The target is a TetR family transcriptional regulator.

Target sequence: MTSIRHNDGVLDAARDCVLAYGVRRTTLTDVARRAGVSRMTIYRRWPDVRTLVADLMTREWVRVVAGLDLSDPVRAVVAGVRGLREHPLWRKIVEADPELLVPYLLDRRGASHDAILEVLEPAVGDPARARAVLLVAQSFLLSAPTMLDPVTMDELDAELTALLEAYLGQLAERRQTLP

Starting binder sequence: SILEYFKEMLANEEGFLEAVELMKAYLQEAVEEADDGEEPSEETEEIMDLFDDAMEELYSNYPDEVDEF

Computed backbone of the complex, before any changes:
């Protein structure tokens, strides 16, 4: 699909704009100029900058998930949290535009969450388990930095691993003991 | 003109959010009616600039309202 290739170039330009000025100061016109496409092309696909940034975030988070080895879901989730924490776009949004994250905590699931759940549900075998795992992972992603000192981030990542191993291991054992 | 109409609405606190919604609809219709690769008219381009400025102001001054747009 030729439109998918054009979208990647536009989303790359949007990423560069957001990394440079944050979401609030990024305009669709600036993205069009940086991407070398017409303003009409941008406005046709993304009616406002919020829609464009949502697509950008989804593409970037899906790329992190696509690099994970889901044969071991616990290790994959912890690696995903570490990968997102270190992602330049994530760090910029948390630093400059943290209010963008609030609706996804309080009001609704986003396209990024749906994409992650589509990958996670088969890996953990149950929609409710996938959501529980995502909620725990998201909590560590967002809030682990507030728990540092004397505890290190590596120590918190080890605790996340232990929590997920206990949760997913316990459920597998219970299933094996039923008639 | 439609451009001056939007400018007047944006300057009025009571009309700001309505103007943002109307400009969004105007631009969507202009985009839908345009041929592939067609550049926007000068008036449409000015409305795009005005809309970009209004959205930046909306994000800065009305953060709770951003989710509505």
């Amino acid at each position: 699909m030729t439109s998918i290739r054009h979208n990647d170039g536009v989303l790359d330009a949007a990423r560069d704009c957001v990394l440079a000025y944050g979401v609030r100061r990024t305009t669709l016109t600036d993205v069009a100029r940086r991407a070398g496409v017409s303003r009409m092309t941008i406005y046709r696909r993304w009616p406002d900058v919020r829609t464009l940034v949502a697509d950008l975030m989804t593409r970037e988070w899906v790329r992190v998930v696509a690099g994970l080895d889901l044969s071991d879901p616990v290790r994959a989730v912890v690696a995903g949290v570490r990968g997102l924490r270190e992602h330049p776009l994530w760090r910029k949004i948390v630093e400059a535009d943290p209010e963008l994250l609030v609706p996804y905590l309080l009001d609704r699931r986003g396209a990024s969450h749906d994409a992650i759940l589509e990958v996670l549900e088969p890996a953990v075998g149950d929609p409710a388990r996938a959501r529980a795992v995502l909620l725990v992972a998201q909590s560590f992603l967002l809030s682990a930095p507030t728990m540092l000192d004397p505890v290190t981030m590596d120590e918190l990542d080890a605790e996340l691993t232990a929590l997920l191993e206990a949760y997913l291991g316990q459920l597998a054992e219970r299933r094996q003991t039923l008639p | 003109s439609i451009l001056e109409y939007f400018k007047e609405m944006l300057a009025n606190e009571e009309g700001f959010l309505e103007a943002v919604e109307l400009m969004k609809a105007y631009l969507q219709e202009a985009v839908e009616e345009a041929d592939d690769g067609e550049e926007p008219s000068e008036e449409t381009e000015e409305i795009m600039d005005l809309f970009d400025d209004a959205m930046e102001e909306l994000y800065s001054n009305y953060p709770d309202e951003v989710d509505e747009f």

All structures and effects described here are computed predictions, not measurements, and real binding may differ.

If we make p.Glu38Phe in the binder, do we lose predicted affinity? Yes, it falls. The mutation swaps an acidic loop residue for an aromatic one. Neither the starting design nor the variant can be placed reliably on the target, so contacts cannot explain the drop. The starting design remains the current lead.

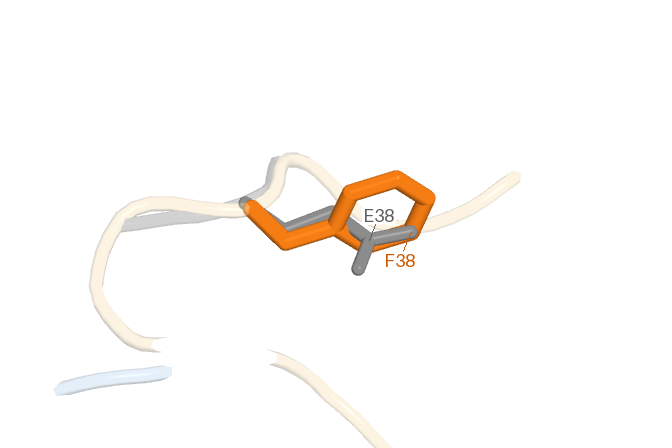
The p.Glu38Phe site, with the old side chain gray and the new one orange; target residues, blue in close-ups, are too distant to be drawn here. These views use one predicted model apiece and draw its polar contacts as dashes; the text goes by what most predictions agree on, which may be fewer bonds.

Does p.Phe69Leu enhance predicted binding to the target? No, binding is about the same. The binder's last residue, in a loop, loses its ring but stays hydrophobic. The binding mode is still unresolved, and Phe69 is kept.

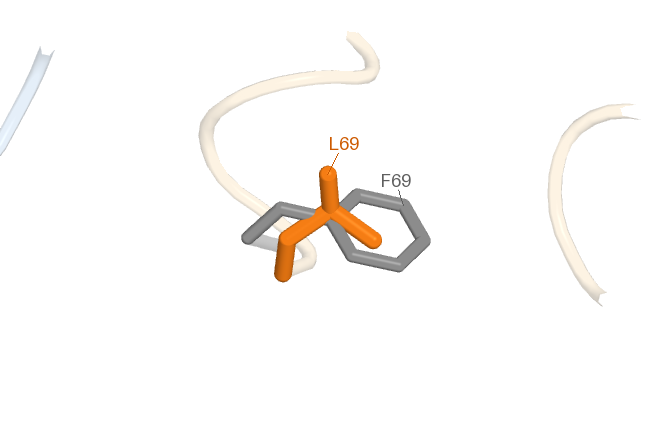
The p.Phe69Leu site, with no target residue near enough to draw.

Is the p.Tyr59Ser variant expected to be a poorer binder than the current lead? Yes, a poorer one. A small polar side chain replaces a large ring in binder helix 3. Serine generally suits helices less well, but there are no dependable contacts to establish a cause.

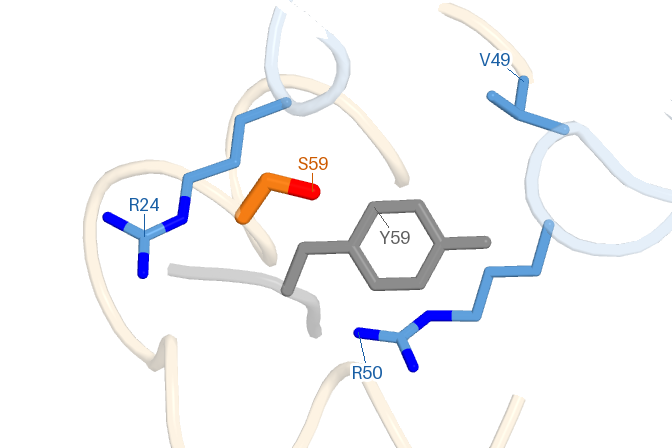
The p.Tyr59Ser mutation beside target Arg24, Val49 and Arg50.

Does p.Tyr59Asp weaken predicted binding? Yes, it does. A negative charge at the same helix position leaves the binder's placement uncertain. Serine and aspartate both fall short of tyrosine, which suggests that short polar groups are a poor match here.

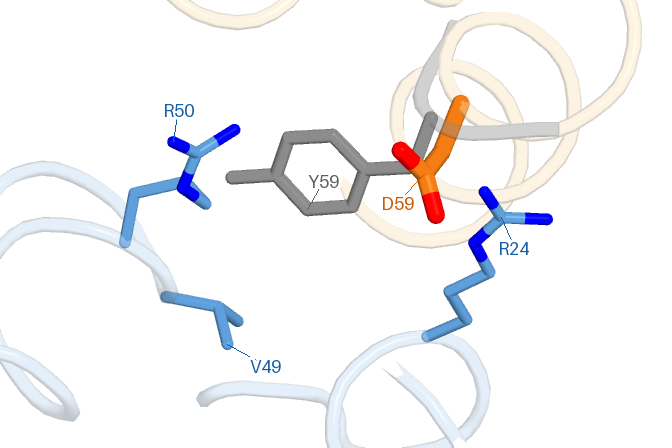
The p.Tyr59Asp mutation beside target Arg24, Val49 and Arg50.

Is the p.Pro40Tyr variant predicted to be the better binder? No, it is predicted to be worse. Removing proline may loosen this binder loop, though neither version settles on the target clearly enough to tell.

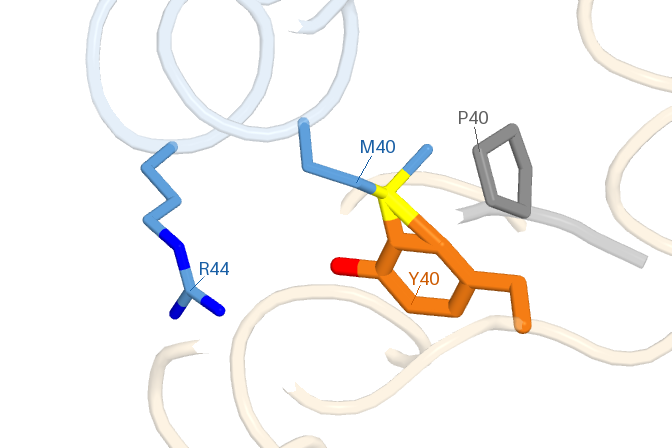
The p.Pro40Tyr mutation with target Met40 and Arg44.

If we make p.Lys24Gln, do we lose modelled affinity? No, it is roughly kept. This position in binder helix 2 gives up its positive charge but remains polar and flexible. No clear interface emerges, and the mutation is not carried forward.

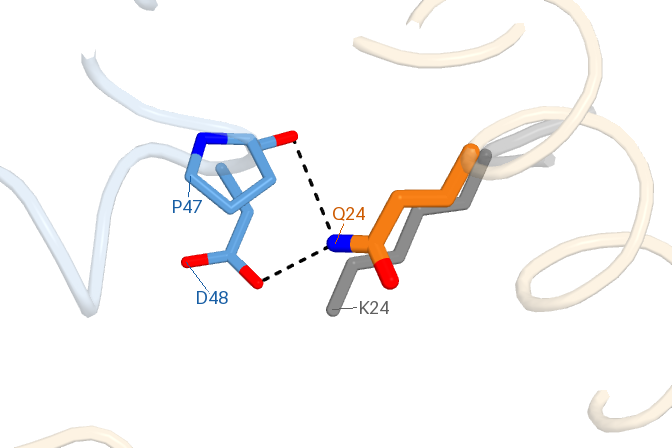
The p.Lys24Gln mutation near target Pro47 and Asp48.

Does p.Lys24Ile enhance computed binding? No, it reduces it. Since glutamine is tolerated, the position may prefer a long polar side chain to a branched hydrophobic one, although no trustworthy contacts back this inference.

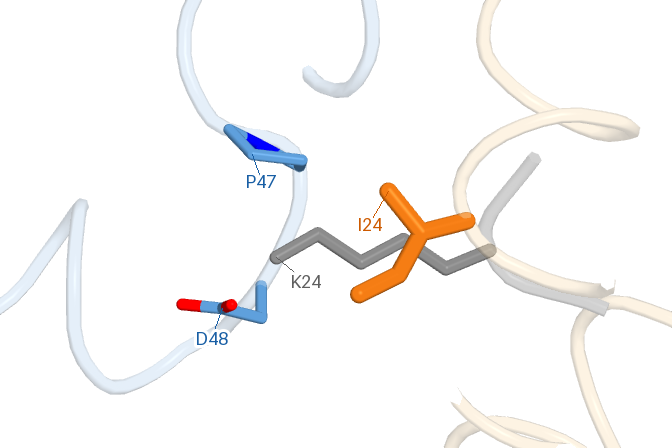
The p.Lys24Ile mutation near target Pro47 and Asp48.

Is the p.Glu39Tyr variant a poorer predicted binder than the current lead? Yes, it is poorer. Another acidic loop residue becomes aromatic. With both placements uncertain, the reason stays open, and the starting design still leads.

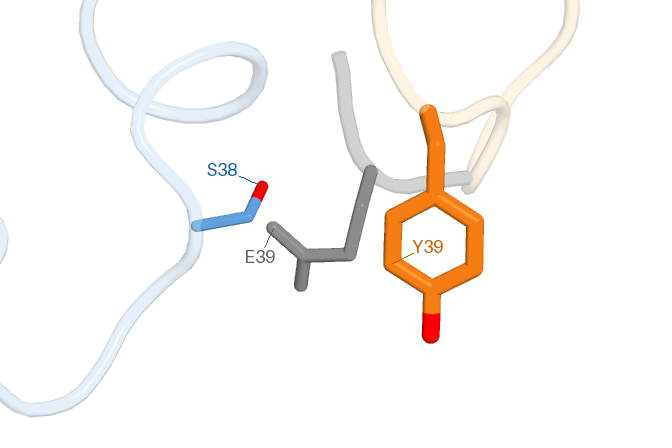
The p.Glu39Tyr mutation with target Ser38.

Does p.Tyr59Phe weaken predicted binding? No, it strengthens it greatly. Removing just the tyrosine hydroxyl takes the binder from an unresolved placement to a well-defined one. From helix 3, Phe59 rests against target Val23, Arg24, Val49 and Arg50.

The valines and the hydrocarbon stems of the arginines plausibly form a greasy patch that welcomes a ring but penalizes a buried polar group. That would also account for serine and aspartate, which are polar and lack the ring. This variant becomes the current lead.

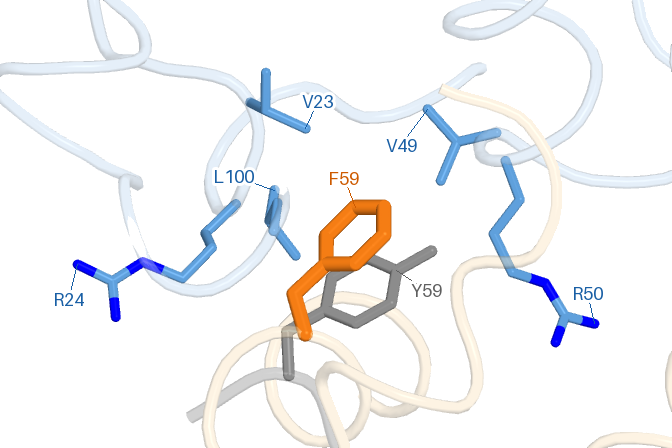
The p.Tyr59Phe mutation among target Val23, Arg24, Val49, Arg50 and Leu100.

Is the p.Leu27Tyr variant predicted to be the better binder here? No, it is predicted to be far worse. Leu27 in binder helix 2 lies against target Tyr43, and with tyrosine in its place the complex is no longer well defined. The bulkier, more polar side chain probably does not fit the space.

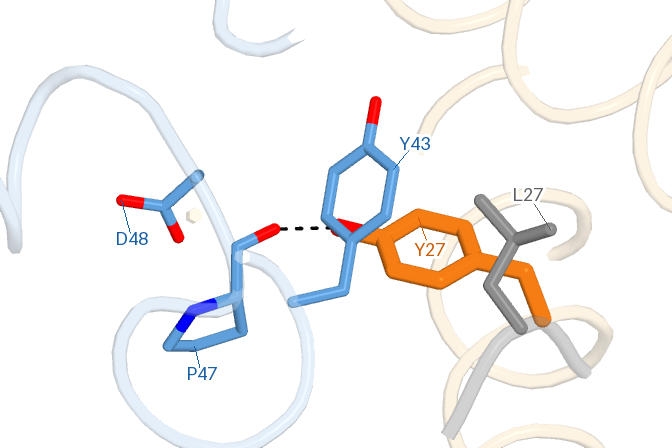
The p.Leu27Tyr mutation with target Tyr43, Pro47 and Asp48.

If we make p.Asp67Asn, do we lose predicted affinity? No, it is about the same. In the binder's tail loop, the neutral amide gives up a salt bridge to target Arg108, while a backbone hydrogen bond to target Tyr104 persists. Binder Gln28 also loses its hydrogen bond to the backbone of target Tyr43, and binder Phe69 its contact with target Leu101. These interactions seem dispensable, but the step brings no gain, so Asp67 stays.

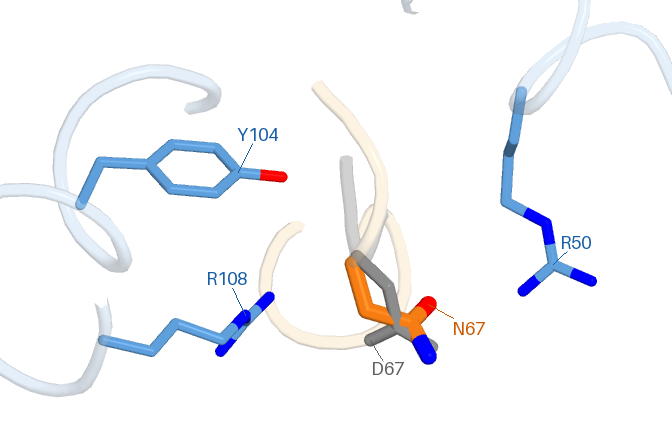
The p.Asp67Asn mutation with target Arg50, Tyr104 and Arg108.

Does p.Asp49Lys enhance modelled binding? No, it reduces it sharply. Asp49 in binder helix 3 forms a salt bridge with target Arg39, whereas the lysine variant has no reliable placement. Reversing the charge likely turns attraction into repulsion.

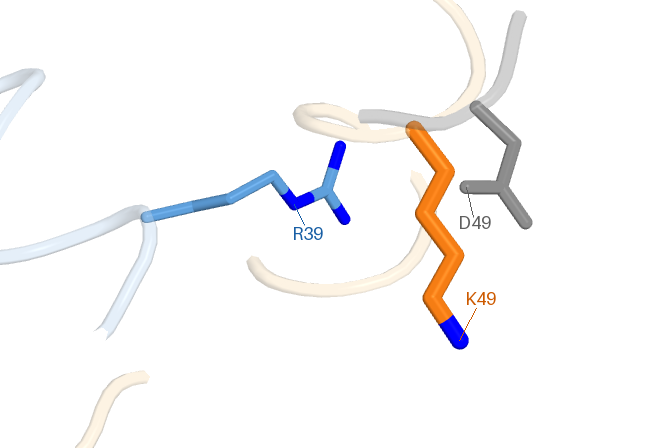
The p.Asp49Lys mutation beside target Arg39.

Is the p.Asp64Ser variant expected to be a poorer binder than the current lead? No, it is a better one. Asp64 in the binder's tail only grazes target Pro103 and Arg108, while Ser64 makes a backbone hydrogen bond to that arginine. Serine may help by letting the loop settle differently.

Elsewhere, binder Asp35 gains a backbone hydrogen bond to target Arg44, and binder Glu56 and Phe59 come to rest on target Arg24 and Leu100, respectively. Binder Asp52 loses a hydrogen bond to target Tyr43. Ser64 joins Phe59 in the current lead.

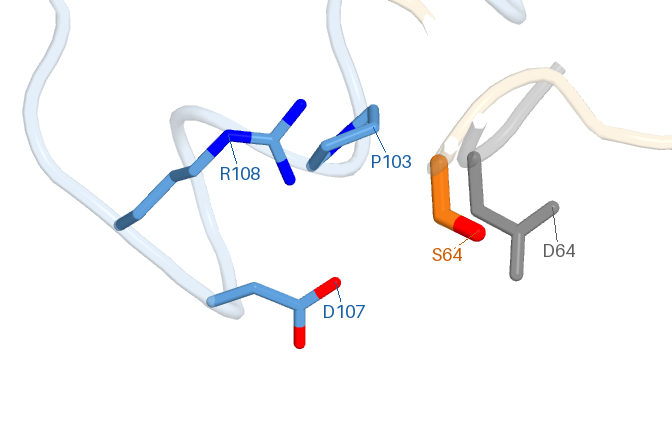
The p.Asp64Ser mutation with target Pro103, Asp107 and Arg108.

Does p.Asp52Asn weaken predicted binding? Yes, severely. Asp52 in binder helix 3 touches target Thr27, hydrogen-bonds to target Thr29 and forms a salt bridge with target Arg39. Asparagine is nearly the same size, yet the binding mode becomes uncertain. This points to a need for the charged carboxylate, in contrast to the same swap at binder position 67.

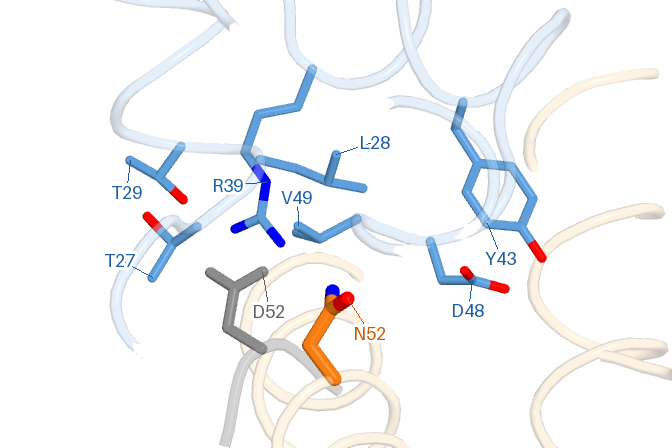
The p.Asp52Asn mutation amid target residues including Thr27, Thr29, Arg39 and Tyr43.

Is the p.Lys24Gly variant predicted to be the better binder? No, it is predicted to be worse. Binder Lys24 leans on target Pro47 and forms a salt bridge with target Asp48, despite the like charge of target Arg50 nearby. Glycine keeps no consistent contact. The salt bridge from binder Glu21 to target Arg50 also disappears, as does the packing of binder Glu56 on target Arg24. Lost packing and a less stable helix 2 may both contribute, and Lys24 is retained.

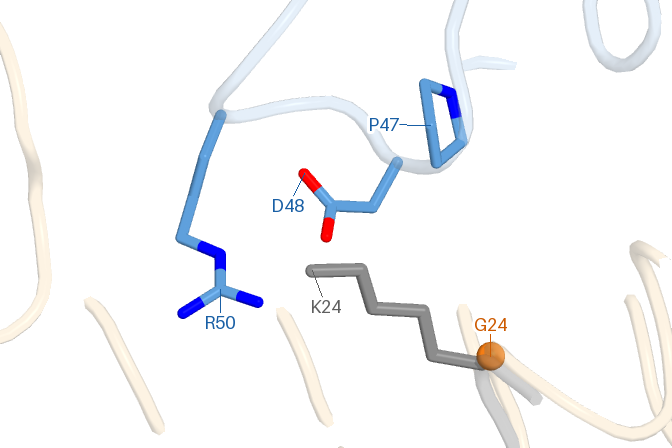
The p.Lys24Gly mutation near target Pro47, Asp48 and Arg50.

If we make p.Glu68Val, do we lose predicted affinity? No, we gain it. Glu68 in the binder's tail lies against target Ala54 and makes a backbone hydrogen bond to target Tyr104. Val68 keeps that bond, adds a backbone hydrogen bond to target Trp61 and packs against target Leu100 instead. A compact nonpolar group probably suits these hydrophobic surroundings better than a charge.

Other contacts shift too. Binder Glu45 gains a backbone hydrogen bond to target Arg39, binder Glu65 a salt bridge to target Arg50, and binder Val66 a contact with target Leu100. Binder Lys24 loses its salt bridge to target Asp48, so that pairing appears optional, and binder Met55 and Phe59 leave target Arg50 and Leu100, respectively. The mutation is kept.

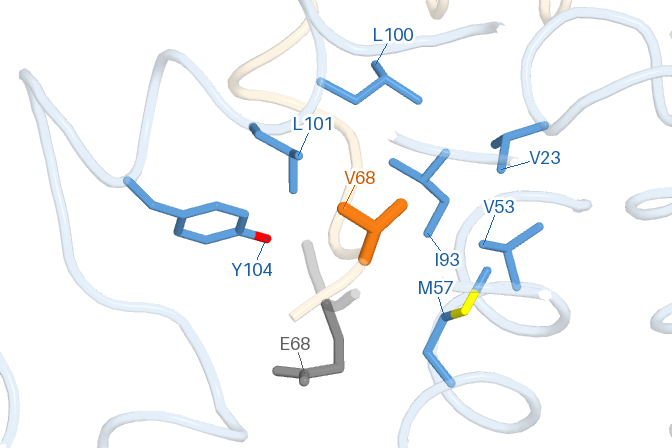
The p.Glu68Val mutation, with the old binder overlaid on the new pose, among target residues including Met57, Ile93, Leu100 and Tyr104.

The best design overall carries p.Tyr59Phe, p.Asp64Ser and p.Glu68Val. It has a confidently modelled interface and is predicted to bind far better than the starting design.

Final binder sequence: SILEYFKEMLANEEGFLEAVELMKAYLQEAVEEADDGEEPSEETEEIMDLFDDAMEELFSNYPSEVDVF

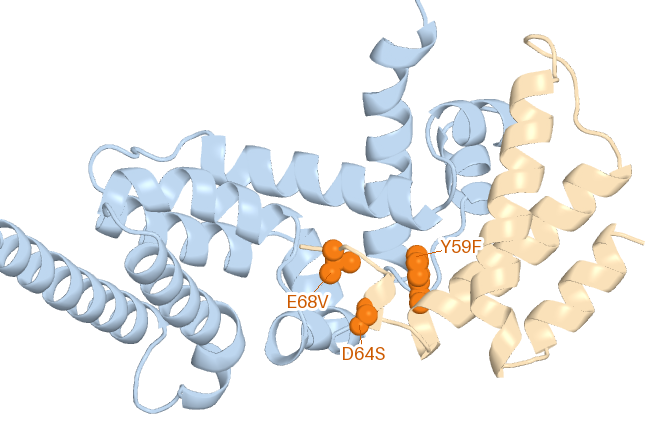
The whole final complex, with the target pale blue, the binder pale orange and side chains that differ from the start as orange spheres.

For this target, the predictions favor a nonpolar aromatic ring at binder position 59, facing target Val23 and Val49, and acidic side chains at binder positions 49 and 52, paired with target Arg39. In binder helix 2, they favor leucine at 27 against target Tyr43 and a long polar residue such as lysine at 24 beside target Pro47. In the binder's tail, they favor a small neutral residue at 64 and a compact hydrophobic one at 68, with backbone hydrogen bonds to target Trp61, Tyr104 and Arg108. Binder Phe69 nestles among target residues including Trp61, Leu84, Trp90 and Tyr104, although no step tests its ring once the interface is defined.

The predictions argue against a hydroxyl or short polar group at binder position 59, tyrosine at 27, a positive charge at 49, a neutral amide at 52, and glycine or isoleucine at 24. Judging from the starting design alone, they also disfavor aromatic replacements in the binder loop at positions 38 to 40.